Nanobody designs against a KipI family sensor histidine kinase inhibitor

The target, a KipI family sensor histidine kinase inhibitor from Alphaproteobacteria (possibly one domain of it): MGAEAKPRYLPAGESALVVEFGQTIDPALHDRVLALDAAIAGARFEGVNETVPTYRSLMVHFDPGRWTMQALAEMLDRLETAHSPRAAPKRWRIPACYDPPFGEDLAEAAAILGVREDAIVAAHSGALFRVYMYGFAPGFMYLGGSFGGLPAELQISRRATPRPPAPPGSLLIAGGQALITGVAMPTGWYAIGRTPVKTFERRRERMFFADVGDEIVFEPIDAATFEIMSAAAEAGDLVAREDTLQDSNP

The starting nanobody, numbered sequentially along its chain: DVQLVESGGGSVQAGGSLRLSCAASGKASSLQIMGWFRQAPGKEREGVAAGDFFFDLLYYADSVKGRFTVSLDNAENTVYLQMNSLKPEDTALYYCAATPPPIKFPLESVFYDYWGQGTQVTVSS

A model of the two together, with the target as the first chain:
């Protein structure tokens, strides 16, 4: 058992380089993505324009007038091996309503999984999630288990036929993943609840309140509380709550 | 482990149509994205079209928009490419590709884990 496996450096077009740490969805690989991202941010290289994290890779956009692919790869390889501390992740408590009229697909998911609806709710609200990436669709926050895979009660295969559009703030499960939607669109996921939280809000100082790598815990709320918090969120307020020292005892 | 099998390639006159299909087997129900790439002689491989099984989202290269249609069969883990109004410059080896995790750039080949052997499409003038 030696040092961590060396990443692959993969060109993407003429002005991006993908640093791939592995080919599985694994918190340890994602930790390496986050460490490299933090190291790049701290180094402030001229001609490195943007980074895009995924579950297992970091795409680095660069000015081809300032970097060759080879020179950038060599620099990142040296940087990746250096000690580069990253900030501790924040933990967010996110209100979630699983009660009617929300959780439209709970009964269907429970039947497919052979479990009770409240077992799905307990697994979802009891899990510690990590934000792994934001997807192509605006505000789509992809979640997985912070220390490993999700519980069996959340392990449902994607739909054979996509469902009609799930509204923004839908709490989705499929394929060993969880997701909070940012916009309505048709989906092969199962909608088990709704949050009043907006993952992306232009009127906030931080448009995406959670960073990739942050942790998520869902707190069940009733429909009446959902309506109050939804009105606040529509007014531009963040209704997710960051854990403090007083709140960090799980 | 996933295996991809393409079919439907062949030769056609300019203005004609072909339909490619690619069926995934093995752990295929975990796949998020399936897509089509092509490589003409002496050129780099380029993304053509892709579909997202989880969100029913479809993506197209500018060069094929309005002529090609990608579609998915979620139940059969299959992607199709309907190619209409074919031009000689569409001549290439067409590859099916797939990957389990979500990706932000569906026409970038670097993000795809699994690849088929390719099927030749030839468009004569």
């Amino acid at each position: 058992m030696g040092a961590e496996a060396k990443p692959r450096y993969l060109p993407a077009g003429e002005s991006a380089l993908v640093v791939e740490f592995g080919q599985t969805i694994d918190p340890a690989l994602h930790d390496r993505v986050l460490a490299l991202d933090a190291a790049i941010a701290g180094a402030r290289f001229e001609g490195v324009n943007e980074t895009v994290p995924t579950y297992r890779s970091l795409m680095v956009h660069f000015d081809p007038g300032r970097w060759t692919m080879q020179a950038l790869a060599e620099m990142l390889d040296r940087l990746e091996t250096a000690h580069s501390p990253r900030a501790a992740p924040k933990r967010w408590r996110i209100p979630a309503c699983y009660d009617p009229p929300f959780g439209e697909d709970l009964a269907e998911a429970a039947a497919i999984l052979g479990v009770r609806e409240d077992a799905i709710v307990a697994a979802h609200s009891g899990a510690l999630f990590r934000v792994y990436m934001y997807g192509f669709a605006p505000g789509f926050m992809y979640l997985g288990g912070s220390f490993g895979g999700l519980p069996a009660e959340l392990q449902i295969s994607r739909r054979a036929t996509p469902r009609p559009p799930a509204p923004p703030g839908s709490l989705l499960i499929a394929g060993g993943q969880a997701l909070i939607t940012g916009v309505a669109m048709p989906t092969g996921w199962y909608a088990i609840g709704r949050t009043p939280v907006k993952t992306f809000e232009r009127r906030r100082e931080r448009m995406f309140f959670a960073d990739v790598g942050d942790e998520i815990v869902f707190e069940p709320i009733d429909a009446a509380t959902f309506e109050i918090m939804s009105a606040a969120a529509e007014a531009g307020d963040l209704v997710a709550r960051e854990d403090t020292l007083q709140d960090s005892n799980p | 482990d996933v295996q991809l099998v393409e079919s439907g390639g062949g030769s056609v006159q300019a203005g004609g149509s072909l339909r490619l299909s690619c069926a995934a087997s093995g752990k295929a129900s975990s796949l998020q994205i399936m897509g089509w790439f092509r490589q003409a002689p002496g050129k780099e491989r380029e993304g053509v079209a892709a579909g997202d099984f989880f969100f029913d989202l479809l993506y197209y290269a500018d060069s094929v928009k309005g002529r090609f249609t990608v579609s998915l069969d979620n139940a059969e883990n299959t992607v199709y490419l309907q190619m209409n109004s074919l031009k000689p410059e569409d001549t290439a080896l067409y590859y099916c590709a797939a990957t389990p995790p979500p990706i932000k750039f569906p026409l970038e080949s670097v993000f795809y884990d699994y690849w088929g052997q390719g099927t030749q499409v030839t468009v004569s003038s």

All structures and binding outcomes described here are computational predictions from a model, and none was measured.

The first design, Ser29Asp + Ser30Asp + Ile103Gly, was favored by the calculation over the starting nanobody. In CDR1, Asp29 gained a backbone hydrogen bond to the target's Arg158. Asp30, where serine had made no lasting contact, lay against target Ser157 and Gly175 and hydrogen-bonded to the Arg158 backbone. Neither residue at 103 in CDR3 held a steady contact. Firmer anchoring of CDR1 was a plausible cause, and all three changes were carried forward.

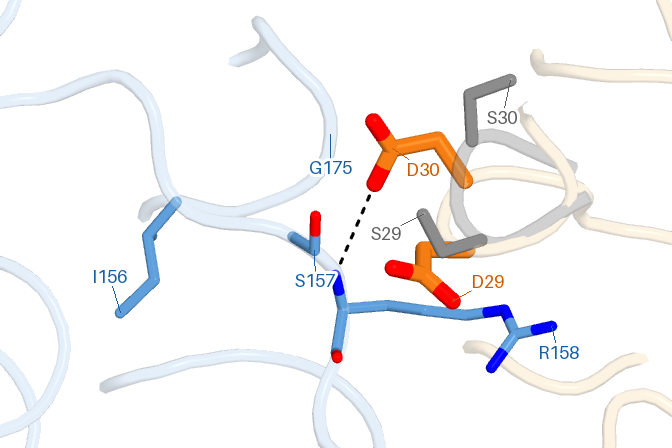
Ser30Asp and Ser29Asp near target Ser157, Arg158 and Gly175, with old side chains gray, new ones orange and target residues blue. Each close-up shows one of several predicted models, with close polar atoms joined by dashes; some don't hold up in repeat predictions, and the text doesn't count them.

With Asp30His + Val110Trp + Asp113Tyr, predicted binding was much weaker. His30 gave up the aspartate's hydrogen bond, and Tyr113 in CDR3 exchanged a salt bridge with target Arg56 for contact with Gln23. Trp110 spread from target Leu10 onto Ala12, Val18 and Met59, but that extra surface apparently could not offset the lost polar contacts. The changes were dropped.

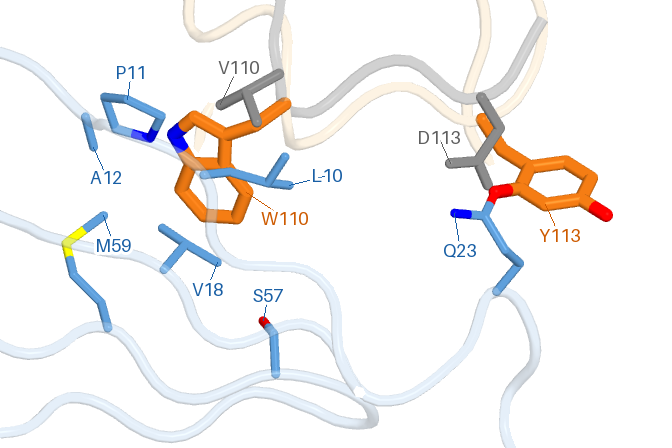
Val110Trp and Asp113Tyr with target Leu10, Ala12, Val18, Gln23 and Met59.

Phe53Trp + Asp56Gly + Phe111Ile was strongly disfavored by the calculation and set aside. Trp53 rested on target Arg158 as phenylalanine had, while Gly56 all but lost contact with Thr187. In CDR3, Ile111 no longer covered target Val18 and Met59, suggesting that a shorter, branched side chain could not replace the ring.

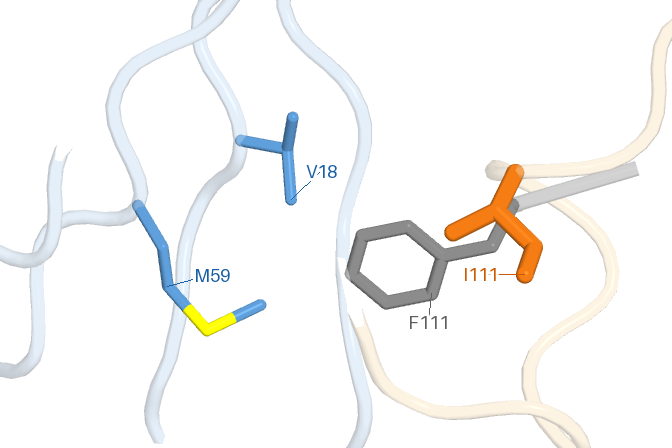
Phe111Ile beside target Val18 and Met59.

The predicted effect of Asp29Ser + Asp56Pro + Leu57Phe was negative, so it was not kept. In CDR2, Pro56 moved from target Thr187 to Met185 and Pro186, and Phe57 added Ala137. However, Ser29 lost the backbone hydrogen bond to target Arg158, and the neighboring Asp30 lost its contacts too. A looser CDR1 may have outweighed the new packing.

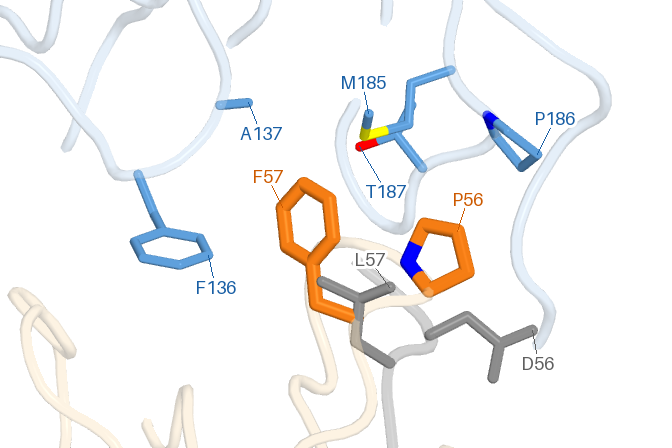
Asp56Pro and Leu57Phe with target Ala137, Met185, Pro186 and Thr187.

Pro101Ile, made alone, was predicted to be helpful. The CDR3 proline had touched target Gln177 and made a backbone hydrogen bond to Arg56. Isoleucine instead lay against Ile25 and Arg56, and the binder's Phe55 and Pro102 regained contact with target Tyr142. A branched hydrocarbon probably suited the nonpolar surface of Ile25 and the arginine's stem. This became the best design so far.

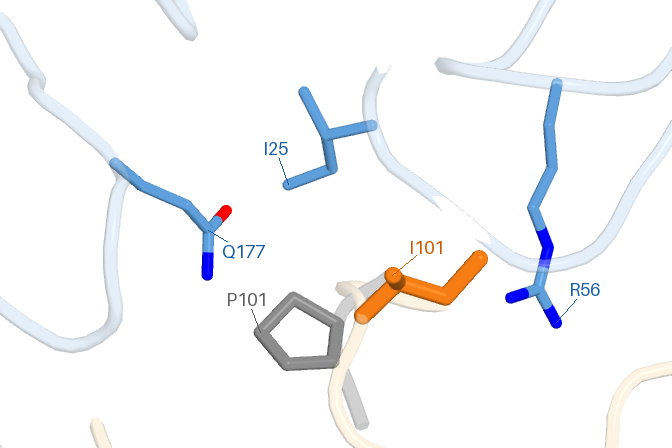
Pro101Ile among target Ile25, Arg56 and Gln177.

Leu31Asp + Phe54Ile + Phe55Tyr gave weaker predicted binding and was discarded. Asp31 kept the backbone bond to target Arg158, but Ile54 in CDR2 lost contact with Arg158 and Ala174 and its backbone bond with Gly188. Tyr55 hydrogen-bonded to target Tyr142 and the Phe136 backbone while leaving Leu179 and Pro186. A hydroxyl in this largely nonpolar pocket may not have repaid the cost of shedding water.

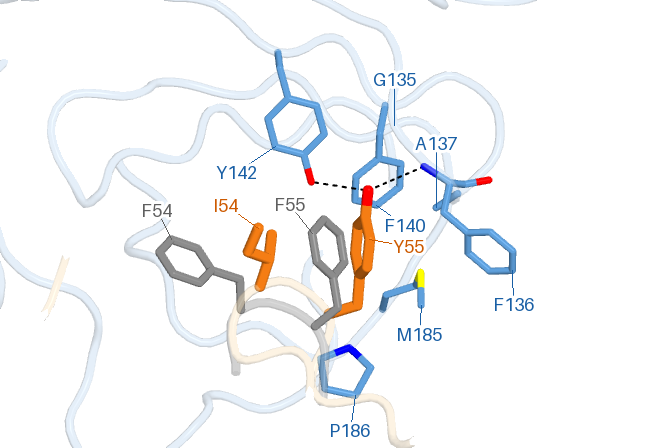
Phe55Tyr and Phe54Ile with target Phe136, Phe140, Tyr142 and Met185.

Phe53His + Phe54Trp + Pro102Leu was predicted to be harmless, with no gain, and the best design so far stood. His53 only grazed target Arg158, while Trp54 kept phenylalanine's packing partners and added Gly175. Leu102 met the same target Tyr55, Met133 and Tyr142 as proline. The sites seemed tolerant, although opposing effects could have canceled.

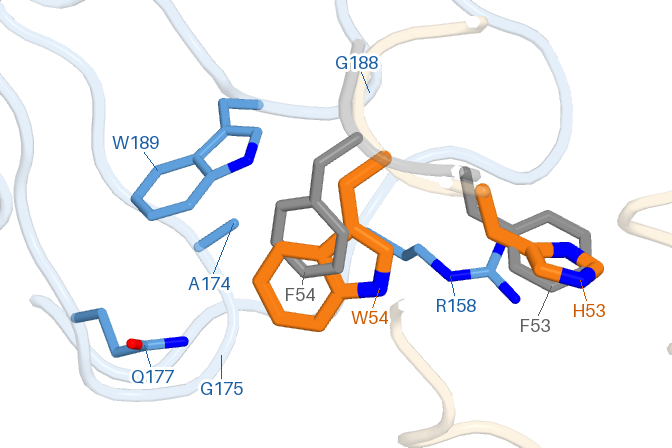
Phe54Trp and Phe53His near target Arg158, Ala174, Gly175 and Trp189.

For Asp29Thr + Phe55Leu + Phe111Tyr, the predicted effect was positive. Thr29 preserved the backbone bond to target Arg158, so that bond did not require an acid. Leu55 stayed against target Phe140 and Met185, trading Tyr142, Leu179 and Pro186 for Trp189. Tyr111 kept Met59, exchanged Val18 for Thr54 and gained a backbone hydrogen bond to Arg56. No one change could be credited, and all three entered the best design so far.

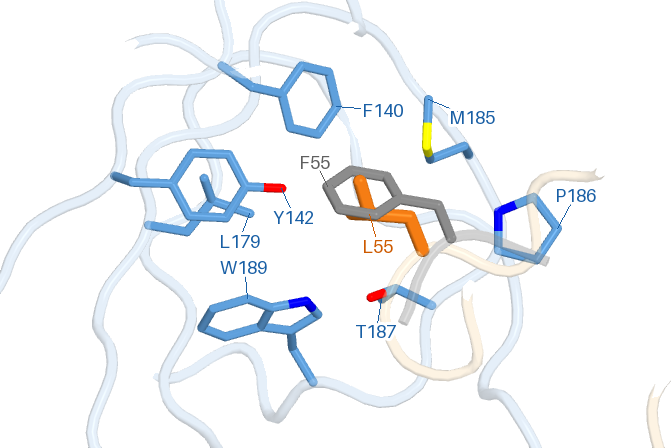
Phe55Leu among target Phe140, Tyr142, Leu179, Met185 and Trp189.

Leu57Ile + Gly103Trp + Pro106Ala was predicted to be very harmful and went no further. Ile57 added target Phe136 and Trp103 reached Thr54, but Ala106 lost proline's contact with Phe136. Other CDR3 contacts vanished too, including the hydrogen bond from the binder's Thr99 to target Arg56. Replacing a flexible glycine and a rigid proline together may have reshaped the loop.

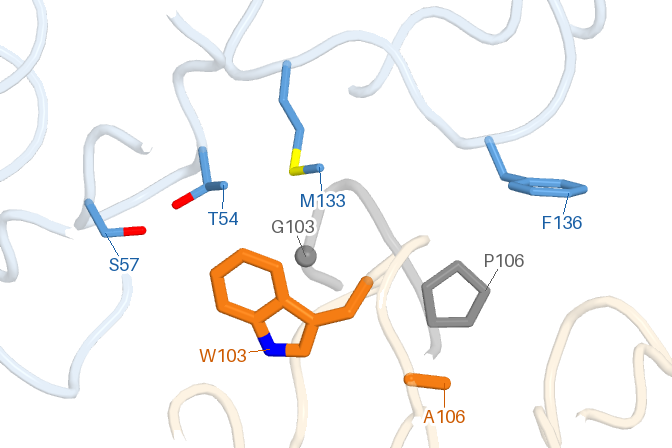
Gly103Trp and Pro106Ala with target Thr54, Met133 and Phe136.

The calculation strongly disfavored Thr29Glu + Phe53Thr + Tyr111Ile, which was also dropped. Thr53 gained a hydrogen bond to target Arg158, but the binder's backbone bonds to that arginine at 29, 31 and framework position 74 disappeared. Glutamate's opposite charge evidently did not secure it. Ile111 also lost the ring's contacts with target Thr54 and Met59.

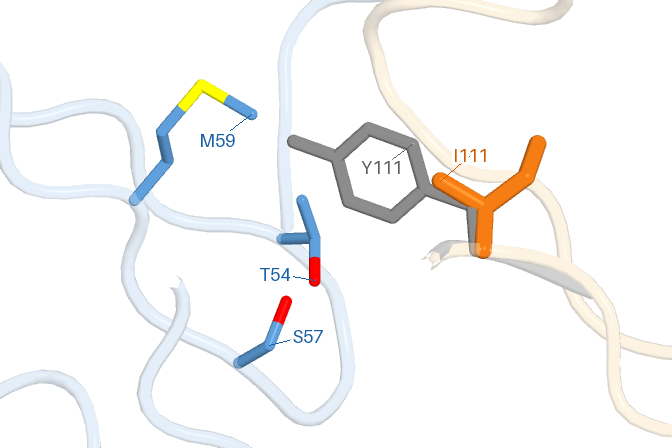
Tyr111Ile beside target Thr54, Ser57 and Met59.

Tyr111Leu on its own weakened predicted binding, so tyrosine stayed. Leucine lost contact with target Thr54 and Met59 and only brushed Arg56, and the binder's Thr99 lost its bond to Arg56 as well. This isolated change suggested that hydrophobicity was not enough at 111, and that an aromatic ring's reach and flat face mattered.

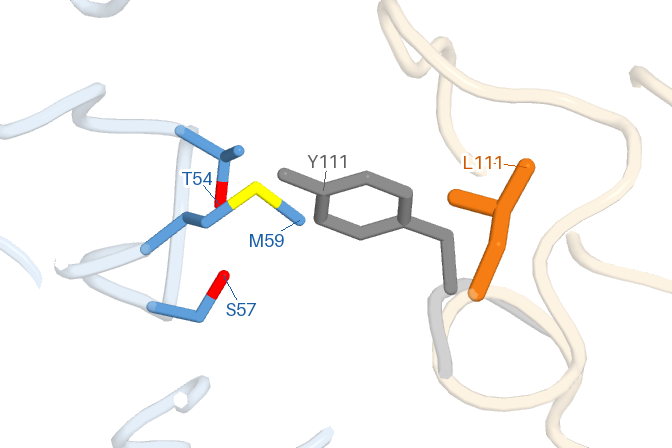
Tyr111Leu beside target Thr54, Ser57 and Met59.

Phe54His + Asp56Glu + Tyr111Gln had a large negative predicted effect and was rejected. His54 added a hydrogen bond to target Trp189 but left Ala174 and Gly175, while Glu56 extended to Thr187. Gln111 retained the backbone bond to Arg56 without covering Thr54 or Met59, consistent with the other nonaromatic replacements there.

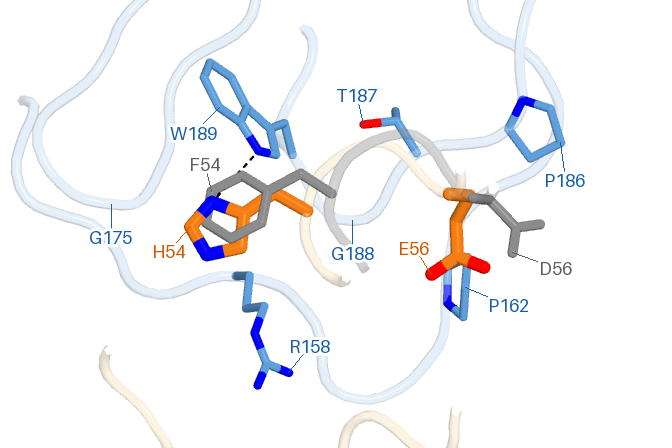
Phe54His and Asp56Glu with target Arg158, Pro162, Pro186, Thr187 and Trp189.

Phe54Met left predicted binding essentially unchanged and was not adopted. Like phenylalanine, methionine lay against target Arg158, Ala174 and Trp189 and kept the backbone pairing with Gly188. The ring therefore appeared dispensable at this CDR2 position.

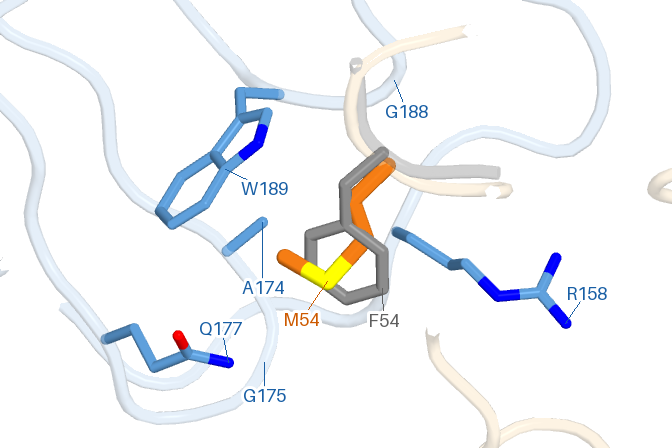
Phe54Met among target Arg158, Ala174, Gly188 and Trp189.

Phe54Leu was likewise predicted to be harmless, and phenylalanine remained. Leucine lost target Ala174 and Gly175 but still touched Arg158 and Trp189 and paired with the Gly188 backbone. Those shared contacts, which isoleucine had only partly kept, were probably the important ones.

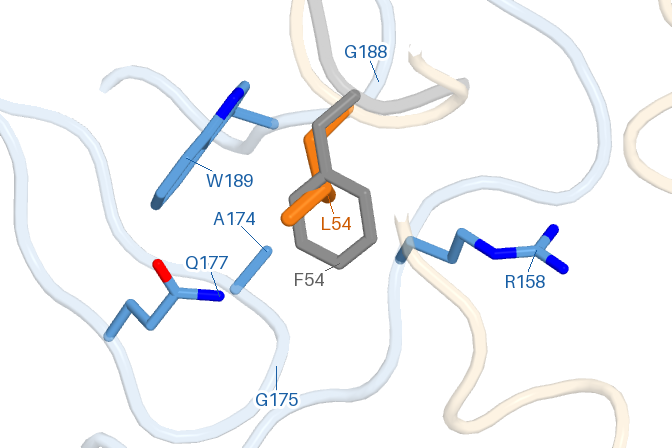
Phe54Leu among target Arg158, Ala174, Gly188 and Trp189.

Phe54Gln + Leu55Gln + Pro106Phe was disfavored by the calculation and not carried forward. Both glutamines hydrogen-bonded to target Tyr142, but Gln54 left Arg158 and Gln55 left Trp189. Phe106 touched target Phe136 as proline had. Polar amides were plausibly poor substitutes for hydrophobic groups in this aromatic region.

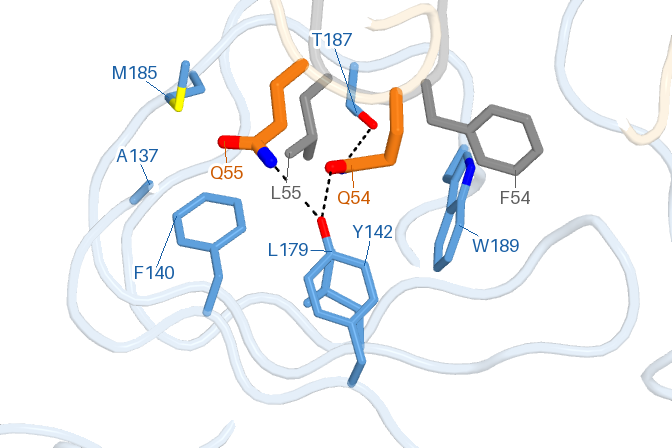
Phe54Gln and Leu55Gln with target Phe140, Tyr142, Met185, Thr187 and Trp189.

After Phe53Glu + Leu57Val + Asp113Trp, predicted binding was far weaker, and the changes were abandoned. The nanobody could not be placed reliably, so no new contacts could explain the result. The old residues had touched target Arg158 and Met185 and formed the salt bridge to Arg56, respectively; any of these could have mattered.

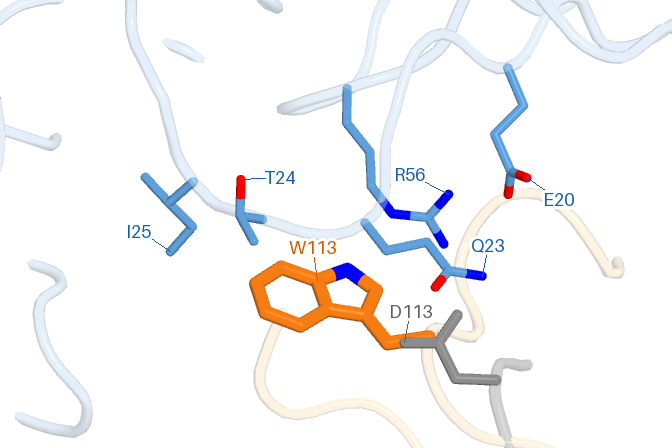
Asp113Trp near target Glu20, Gln23 and Arg56.

Phe54Met + Phe105Tyr + Val110Gly was predicted to be highly harmful and was not kept. Met54 retained its main contacts and had been neutral alone, which pointed toward the CDR3 changes. Tyr105 moved from target Met59 and Phe136 to His61, and Gly110 had no side chain to cover Leu10, Ala12 and Val18.

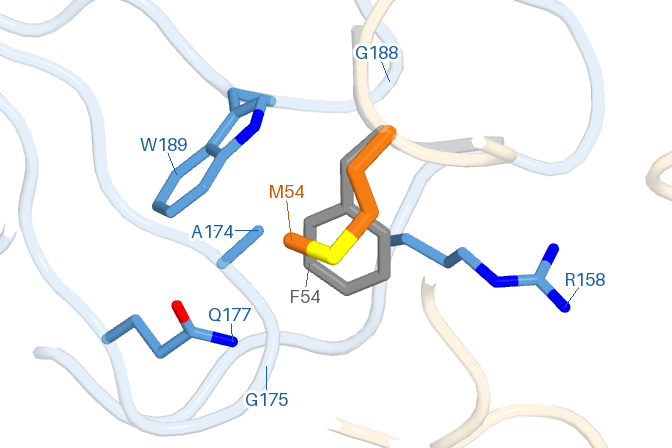
Phe54Met with target Arg158, Ala174, Gly188 and Trp189.

The best design overall combined Ser29Thr + Ser30Asp + Phe55Leu + Pro101Ile + Ile103Gly + Phe111Tyr. It had a confidently modelled interface and was strongly favored by the calculation over the start.

Its sequence: DVQLVESGGGSVQAGGSLRLSCAASGKATDLQIMGWFRQAPGKEREGVAAGDFFLDLLYYADSVKGRFTVSLDNAENTVYLQMNSLKPEDTALYYCAATPIPGKFPLESVYYDYWGQGTQVTVSS

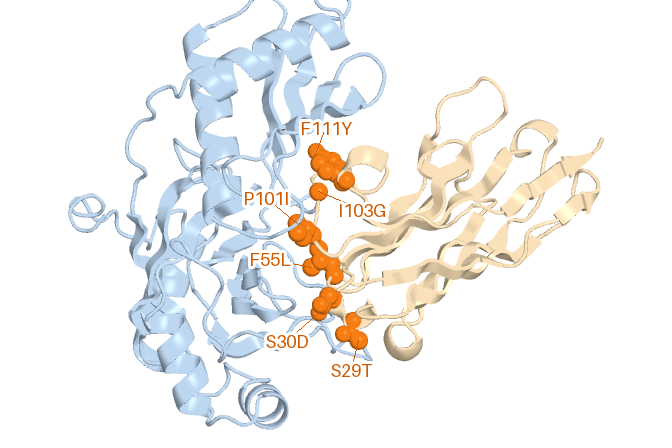
The whole final complex, with the target pale blue, the binder pale orange and side chains that differ from the start as orange spheres.

Overall, the predictions favored a binder that held the target's Arg158 and Arg56 and covered the nonpolar patches nearby. Arg158 was held by backbone hydrogen bonds from binder positions 28, 29, 31 and 74 and a hydrogen bond from Asn77; threonine or aspartate at 29 preserved its bond, while serine and glutamate did not. In CDR2, the predictions favored a sizable hydrophobic residue at 54, with phenylalanine, methionine and leucine about equal, and leucine or phenylalanine at 55 against target Phe140 and Met185.

In CDR3, they favored isoleucine at 101 and an aromatic ring at 111, around target Arg56 and Met59. The favored designs also kept Asp113 for the salt bridge, along with Gly103, Phe105, Pro106 and Val110, although none of these was tested alone. The clearest thing to avoid was a nonaromatic residue at 111. Combined changes also argued against polar groups at 54 and 55, aromatic residues at 113, and either glycine or tryptophan at 110.